Interviewer: What surface does this antibody Fv cover on its target, a DUF2158 domain-containing protein from Paracoccaceae? These are the sequences, numbered sequentially along each chain.

Target: MKVELGSVVYLKSGGPLMTVEELGEHADARCAWFVDLAVQREWFALAALQPQDPPKAGVASPAKKVVK

Starting heavy chain (HC) and light chain (LC): VH: QVQLPESGPRLVKPSETLSLTCSVSGESISSGYSSWTWIRQHPGKGLEWIGNILPSGSTSYSPSLKTRLTISIDTSKNQFYLRLNSATAADTAVYYCARMTRYYDYESDEVIQMVVWGQGTTVTVSS VL: DIVMTQSPLSLPVTPGEPASISCRSSQSLLNSNGLTFLDWYLQKPGQSPQLLIYLVSNRASGVPDRFSGSGSGTYFTLKISRVEAEDVGVYYCMQSLSRHSTFGQGTKVEIK

Modelled complex:
Amino acid sequence: MKVELGSVVYLKSGGPLMTVEELGEHADARCAWFVDLAVQREWFALAALQPQDPPKAGVASPAKKVVK
Amino acid sequence: QVQLPESGPRLVKPSETLSLTCSVSGESISSGYSSWTWIRQHPGKGLEWIGNILPSGSTSYSPSLKTRLTISIDTSKNQFYLRLNSATAADTAVYYCARMTRYYDYESDEVIQMVVWGQGTTVTVSS
Amino acid sequence: DIVMTQSPLSLPVTPGEPASISCRSSQSLLNSNGLTFLDWYLQKPGQSPQLLIYLVSNRASGVPDRFSGSGSGTYFTLKISRVEAEDVGVYYCMQSLSRHSTFGQGTKVEIK
């Protein structure tokens, strides 16, 4: 298993969910996340990141959002 | 599996542009972990790294060739290219393309590295 | 440029005996992420090069365990525990720490 562009990850020590925006040549990735409304970006070693597993197929969402 | 045939003219005249194509089969050239690399080997000499291009379009060039060198990618043709302007006899070499891959495998907690090489194509720069 | 210097440049060997090749870099190949970006390649006669060892000591897929790599910082060693006839060729170290990679000059291994 490996991280890809668009993968959701977090630091193994904890912290916010981040999106992988770029994969580097040194087993690193540039990740983005928000603090309030401001986007933050930093490079992390892939070894320091934990990928978030996607939900399994067939797991129902509790409810759809109603837009009104 | 992945194959990387090089193609282009075998003979280039001095001052003209040396142009080569690497055709990638068995994998999309847009793969996120691969760097698409050119390497050459002069007659009877060792390997010389020329430059690479990443799927992002980012390039890196050998300083000795940088002023004459362009590496580019065409994702619709699944190819990447070498252009070396103002060729001289010193550019006579076997030219290789290579896919260099490095990623972190979360099951083994290891960085995995792999390289696939083309077969090489000989280019002679001569009158 | 990071300069890579190999020794020896020519290495005549007897099958069944060990062989050792050294590679020295003009600056440390250790990255801030704890990895050291030093690889070894073998080019057998008439063939394209092939990856042999990556990140100092990891054998590439299909590489026999008689090959091993070690070292740190600026000094690295490739060892063949018992040379076989198929191991002849030119061995190169390469650094991929900097934005542009560089190869060593090569070490030609041949049967004496």

Designer: It covers the target's N-terminal M1 to V3, strand residue L23, the E25 to A27 loop, helical L46 and A47, and nearby L49 and P51. All structures and binding outcomes here are predictions from modeled complexes, not measurements. Each step is compared with the template, the best design so far. Residues marked HC or LC are the binder's, and unmarked ones are the target's.

Interviewer: Is HC G32V + Y33P + D105N predicted to bind worse?

Designer: Yes, far worse, with no reliable pose. In CDR-H1, HC G32 grazes L23, while HC Y33 packs against K2, V3 and L23 and hydrogen-bonds to the V3 backbone. In CDR-H3, HC D105 bonds to the M1 backbone. Proline removes the aromatic ring and constrains the loop, a plausible cost, but the edits can't be separated.

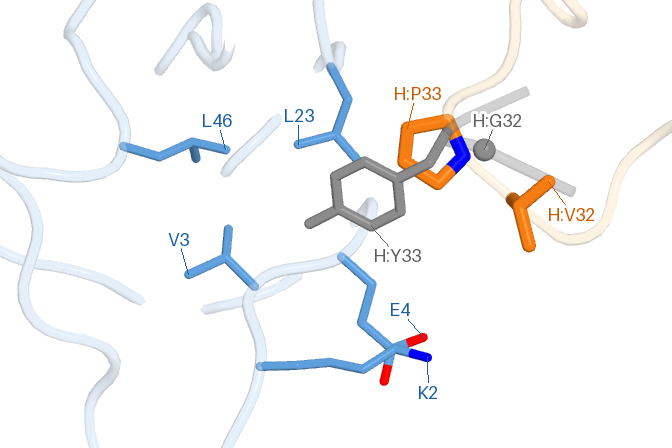
HC Y33P and G32V near K2, V3 and L23, with old side chains gray, new ones orange and target residues blue. Dashes in these pictures mark polar contacts in a single prediction; the text counts only contacts that most of the models share.

Interviewer: Is HC L54Y + D105S predicted to bind more strongly?

Designer: No, far more weakly, and the model can't place it confidently. HC L54 in CDR-H2 rests against E25, where tyrosine may be too bulky. Serine lacks the charge that HC D105 presents to M1. Either could matter.

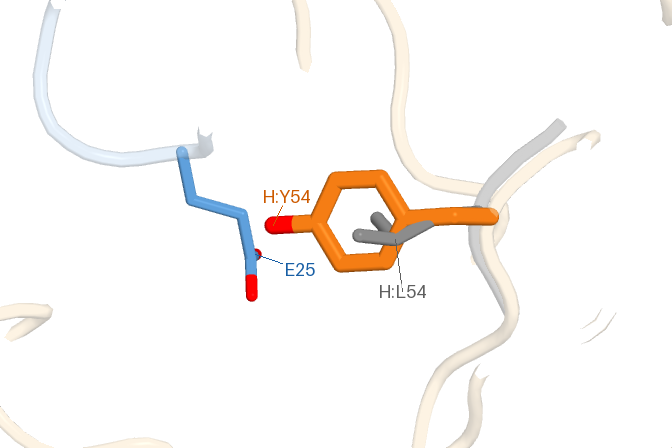
HC L54Y beside E25, with the variant laid onto the earlier pose.

Interviewer: Say whether HC G32M + E107L + LC F37H raises predicted binding.

Designer: It doesn't; it lowers it sharply. HC G32 and HC E107 only brush L23 and M1, while LC F37 in CDR-L1 packs against H26. The edits fill a glycine position, remove a charge and make a ring more polar. With no dependable pose, the cause stays open.

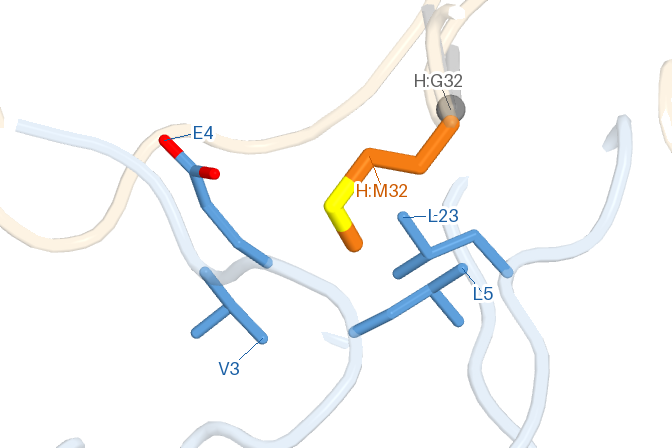
HC G32M near V3, L5 and L23, with the variant laid onto the earlier pose.

Interviewer: Is it correct that LC N31H + F37H outperforms the template in predicted binding?

Designer: No, it underperforms. Both histidines pack against H26, which LC N31 only grazed, and HC S56 gains a hydrogen bond to E22. But HC Y33 loses its packing on V3, and HC D105 and HC Y106 lose their bonds to the M1 backbone. I infer that the binder shifts at the N-terminus's expense.

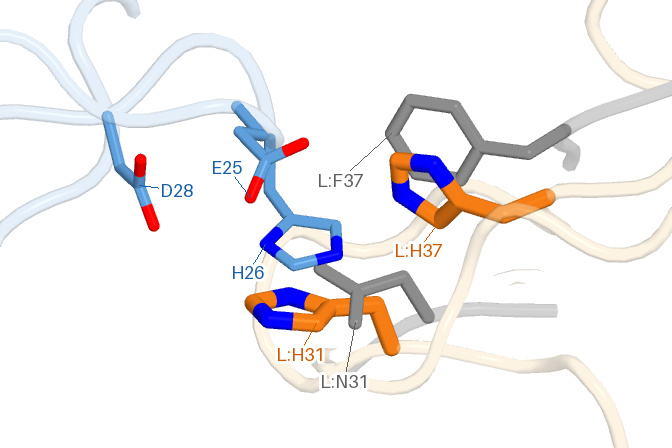
LC F37H and N31H beside E25, H26 and D28.

Interviewer: Could you check whether HC G32K + R102Y + LC N31S is a better predicted binder?

Designer: It's a poorer one. HC K32 reaches L5 and L23, but HC Y102 only skims E25 and A27, giving up arginine's bond to the E25 backbone. LC S31 makes no lasting contact. The N-terminal hold also loosens, as HC Y33 leaves V3, HC Y103 leaves K2 and HC D105 loses its M1 bond.

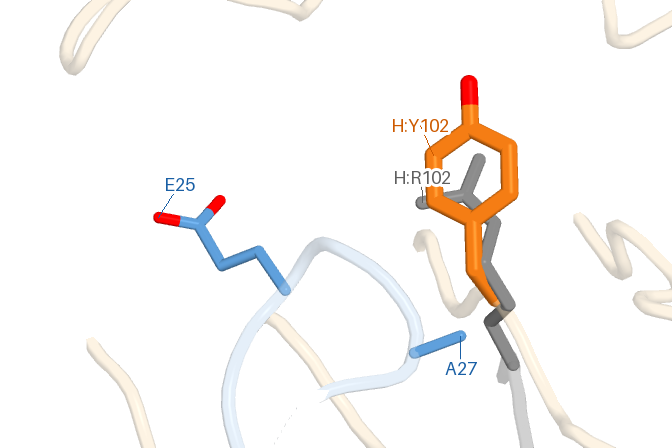
HC R102Y beside E25 and A27.

Interviewer: What's HC Y106N likely to do to binding?

Designer: Diminish it, by prediction. This CDR-H3 tyrosine packs against M1, V3 and P51, pairs backbone to backbone with M1, and hydrogen-bonds to the backbones of L46 and L49. Asparagine merely brushes K12, and the HC D105 bond to M1 goes too. This lone edit suggests the site needs a large ring that covers nonpolar surface and carries a hydroxyl to backbone groups.

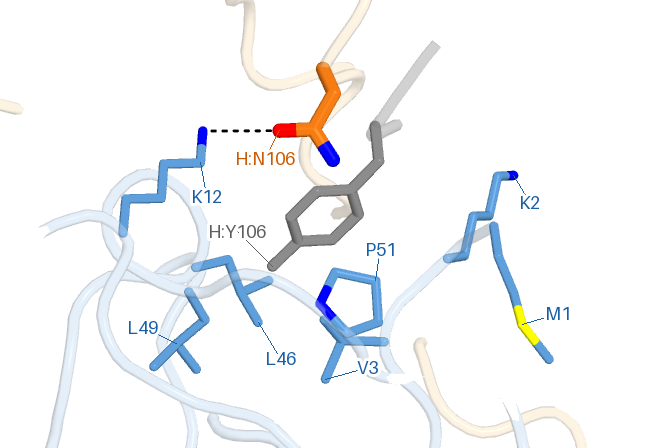
HC Y106N among M1, V3, K12, L46, L49 and P51.

Interviewer: Does the model expect HC L54F + Y104T + Y106D to bind worse?

Designer: Yes, much worse, with no trustworthy placement. Threonine removes the HC Y104 ring from L46 and A47, phenylalanine adds bulk by E25, and aspartate puts a charge where HC Y106 met nonpolar groups. That last change fits the previous step, though any could contribute.

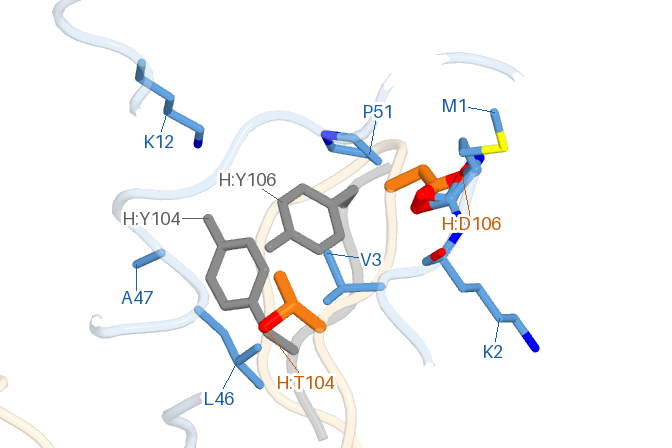
HC Y106D and Y104T near M1, V3, L46, A47 and P51.

Interviewer: Is HC Y33W + D105N + LC L97Y predicted to bind more strongly?

Designer: No, more weakly. HC W33 keeps the V3 bond and the packing on V3 and L23, trading K2 for L46. LC Y97 in CDR-L3 keeps its backbone bond to H26, and HC S56 picks up E22. HC N105, however, loses M1. That end of the target may prefer an acid, though this edit isn't isolated.

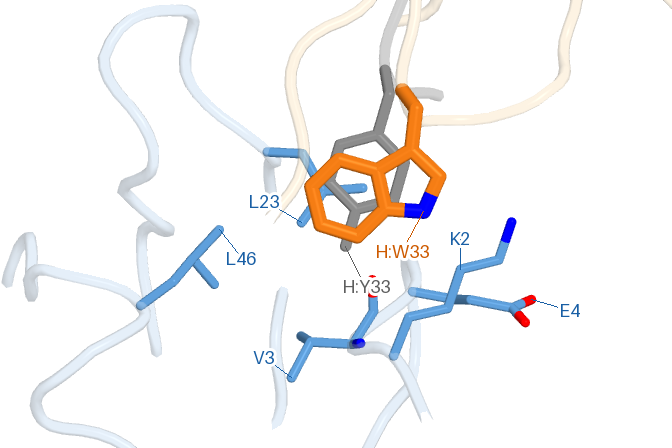
HC Y33W near K2, V3, L23 and L46.

Interviewer: Say whether LC L97M raises predicted binding.

Designer: It doesn't; binding is about flat. This position bonds to H26 through its own backbone, which methionine does just as leucine does. The template remains the starting design.

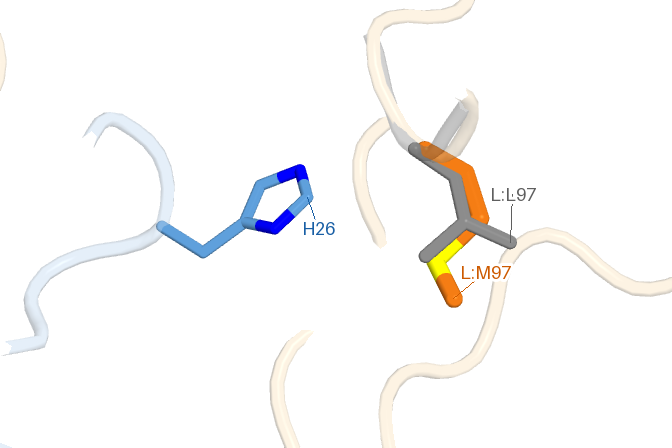
LC L97M beside H26, with the old binder laid onto the new pose.

Interviewer: Is HC E107D computed to outperform the template?

Designer: Yes, it does. The glutamate hardly reaches M1, whereas aspartate packs against it and hydrogen-bonds to its backbone. Being one methylene shorter probably positions the same charge better, near what would be a positive amino terminus in this sequence. The edit enters the template.

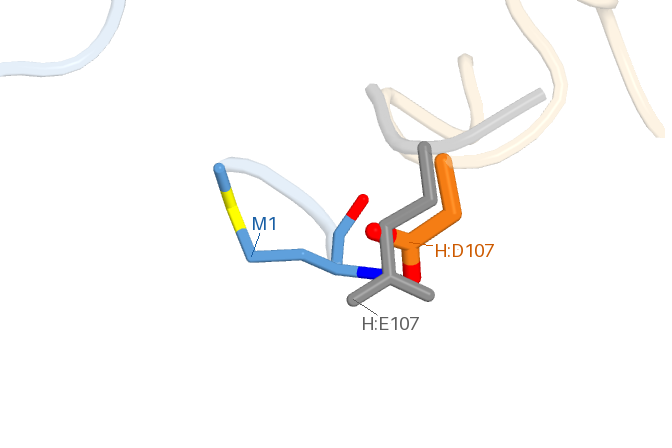
HC E107D beside M1.

Interviewer: Is HC Y103Q + LC L35N + L97F a better predicted binder than this template?

Designer: No, a far poorer one. HC Q103 only grazes K2, where tyrosine packed. LC N35 loses leucine's faint contact with H26 and A27, while LC F97 keeps the backbone bond to H26. HC D105, HC Y106 and HC D107 all lose their bonds to M1. Perhaps the ring against K2 steadies CDR-H3, but the light-chain edits could share the blame.

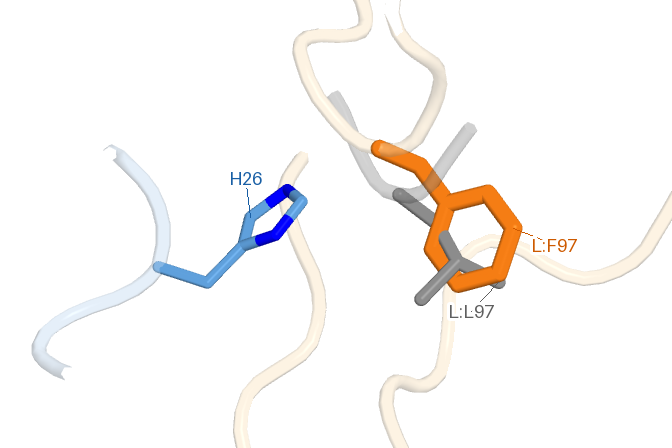
LC L97F beside H26.

Interviewer: What's HC G32Y + Y104I + Y106W expected to do to binding?

Designer: Diminish it greatly, leaving no credible pose. Tyrosine adds bulk near L23, and isoleucine replaces the flat ring on L46 and A47. Tryptophan stays aromatic, but it is larger than HC Y106 and lacks its hydroxyl. Their separate effects are unknown.

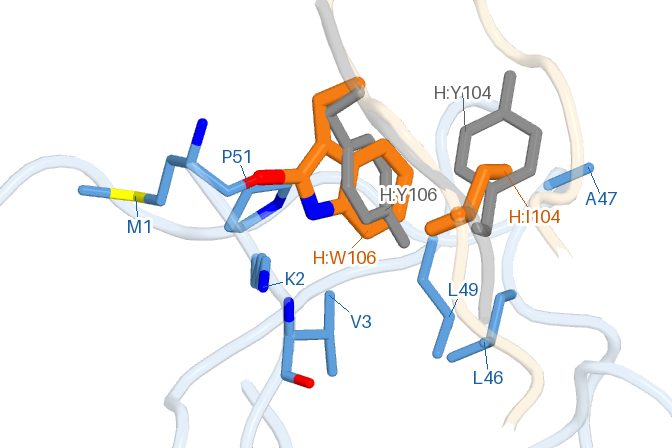
HC Y106W and Y104I near M1, V3, L46, A47, L49 and P51.

Interviewer: Is HC Y104S + D109S going to bind worse in the model?

Designer: Yes, far worse, and its placement is uncertain. HC D109 has only a glancing contact with K12, while HC Y104 covers L46 and A47. I suspect the lost ring, since serine covers little nonpolar surface, but the lost charge may also count.

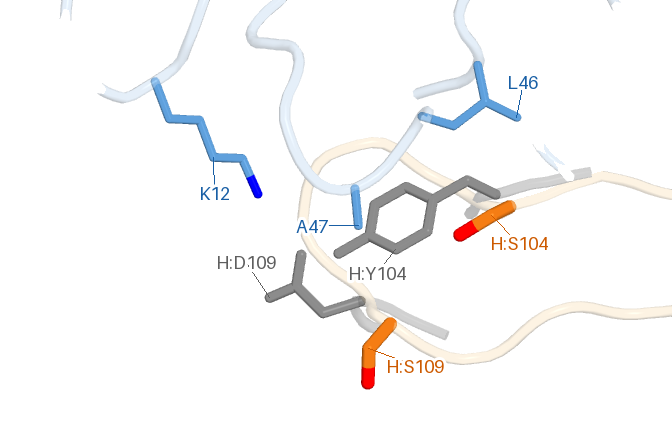
HC Y104S and D109S near K12, L46 and A47.

Interviewer: Is HC Y104F + LC N31Y + S101K predicted to bind more strongly?

Designer: Yes, it appears to. HC F104 still packs against L46 and A47, so the hydroxyl seems dispensable there. Neither light-chain position holds a steady contact in the template. Now LC Y31 packs against H26 and hydrogen-bonds to D28, and LC K101 forms a salt bridge with E25. These longer side chains seem to suit the acidic surface, although HC Y106 loses its L49 bond. The edits share the credit and all join the template.

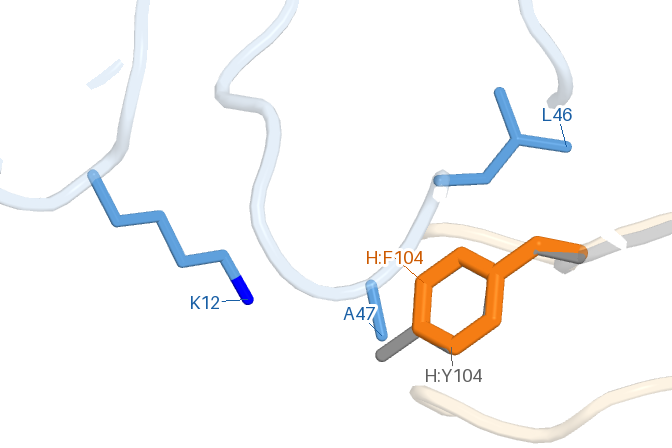
HC Y104F near K12, L46 and A47.

Interviewer: Say whether HC R102L + V111Y raises predicted binding.

Designer: It does, and both edits are kept. HC L102 gives up arginine's bond to the E25 backbone and packs against A27. HC Y111 packs against A27 as valine did. Better nonpolar cover of that alanine may outweigh the lost bond, but the contacts don't show which edit helps.

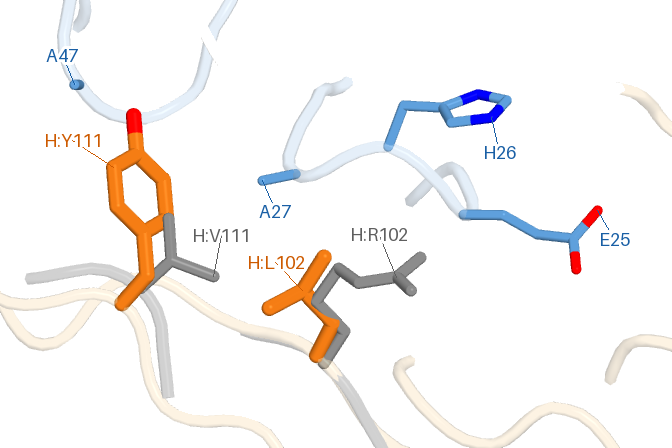
HC R102L and V111Y near E25, H26, A27 and A47.

Interviewer: Which design is best overall?

Designer: This one, carrying HC R102L + Y104F + E107D + V111Y and LC N31Y + S101K. It is predicted to bind far better than the start, with a confidently modeled interface.

Final sequences: VH: QVQLPESGPRLVKPSETLSLTCSVSGESISSGYSSWTWIRQHPGKGLEWIGNILPSGSTSYSPSLKTRLTISIDTSKNQFYLRLNSATAADTAVYYCARMTLYFDYDSDEYIQMVVWGQGTTVTVSS VL: DIVMTQSPLSLPVTPGEPASISCRSSQSLLYSNGLTFLDWYLQKPGQSPQLLIYLVSNRASGVPDRFSGSGSGTYFTLKISRVEAEDVGVYYCMQSLSRHKTFGQGTKVEIK

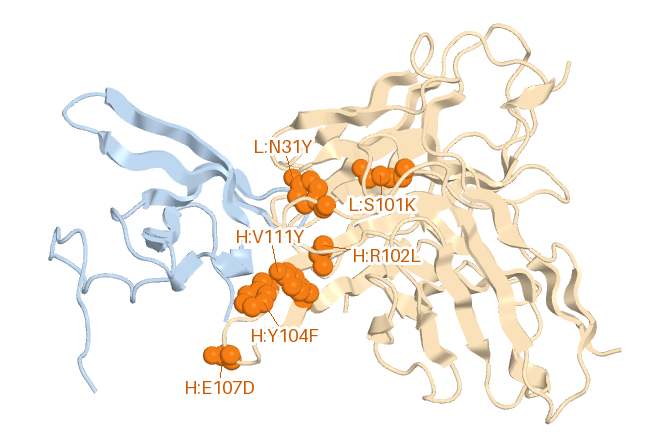
The whole final complex, with the target pale blue, the binder pale orange and side chains that differ from the start as orange spheres.

Interviewer: So what does this target want from a binder?

Designer: The predictions favor a firm hold on its N-terminus, with tyrosines at HC 33, 103 and 106 and aspartates at HC 105 and 107. Single edits support HC Y106 and HC D107, while the rest is inferred from combinations and contacts. L46 and A47 appear to want an aromatic ring at HC 104.

Around the loop, the predictions favor HC L102 and HC Y111 against A27, aromatics at LC 31 and 37 against H26, and a hydroxyl reaching D28. E25 is met by HC N52, HC L54 and the positive LC K101. LC 97 works through its backbone and tolerates methionine.

They argue against replacing HC Y106 with a small polar residue and, less certainly, against enlarging HC G32 or HC L54 or removing the ring at HC 104. Above all, avoid gaining contacts elsewhere at the cost of M1, since every modeled variant that loses hydrogen bonds there is predicted to bind worse.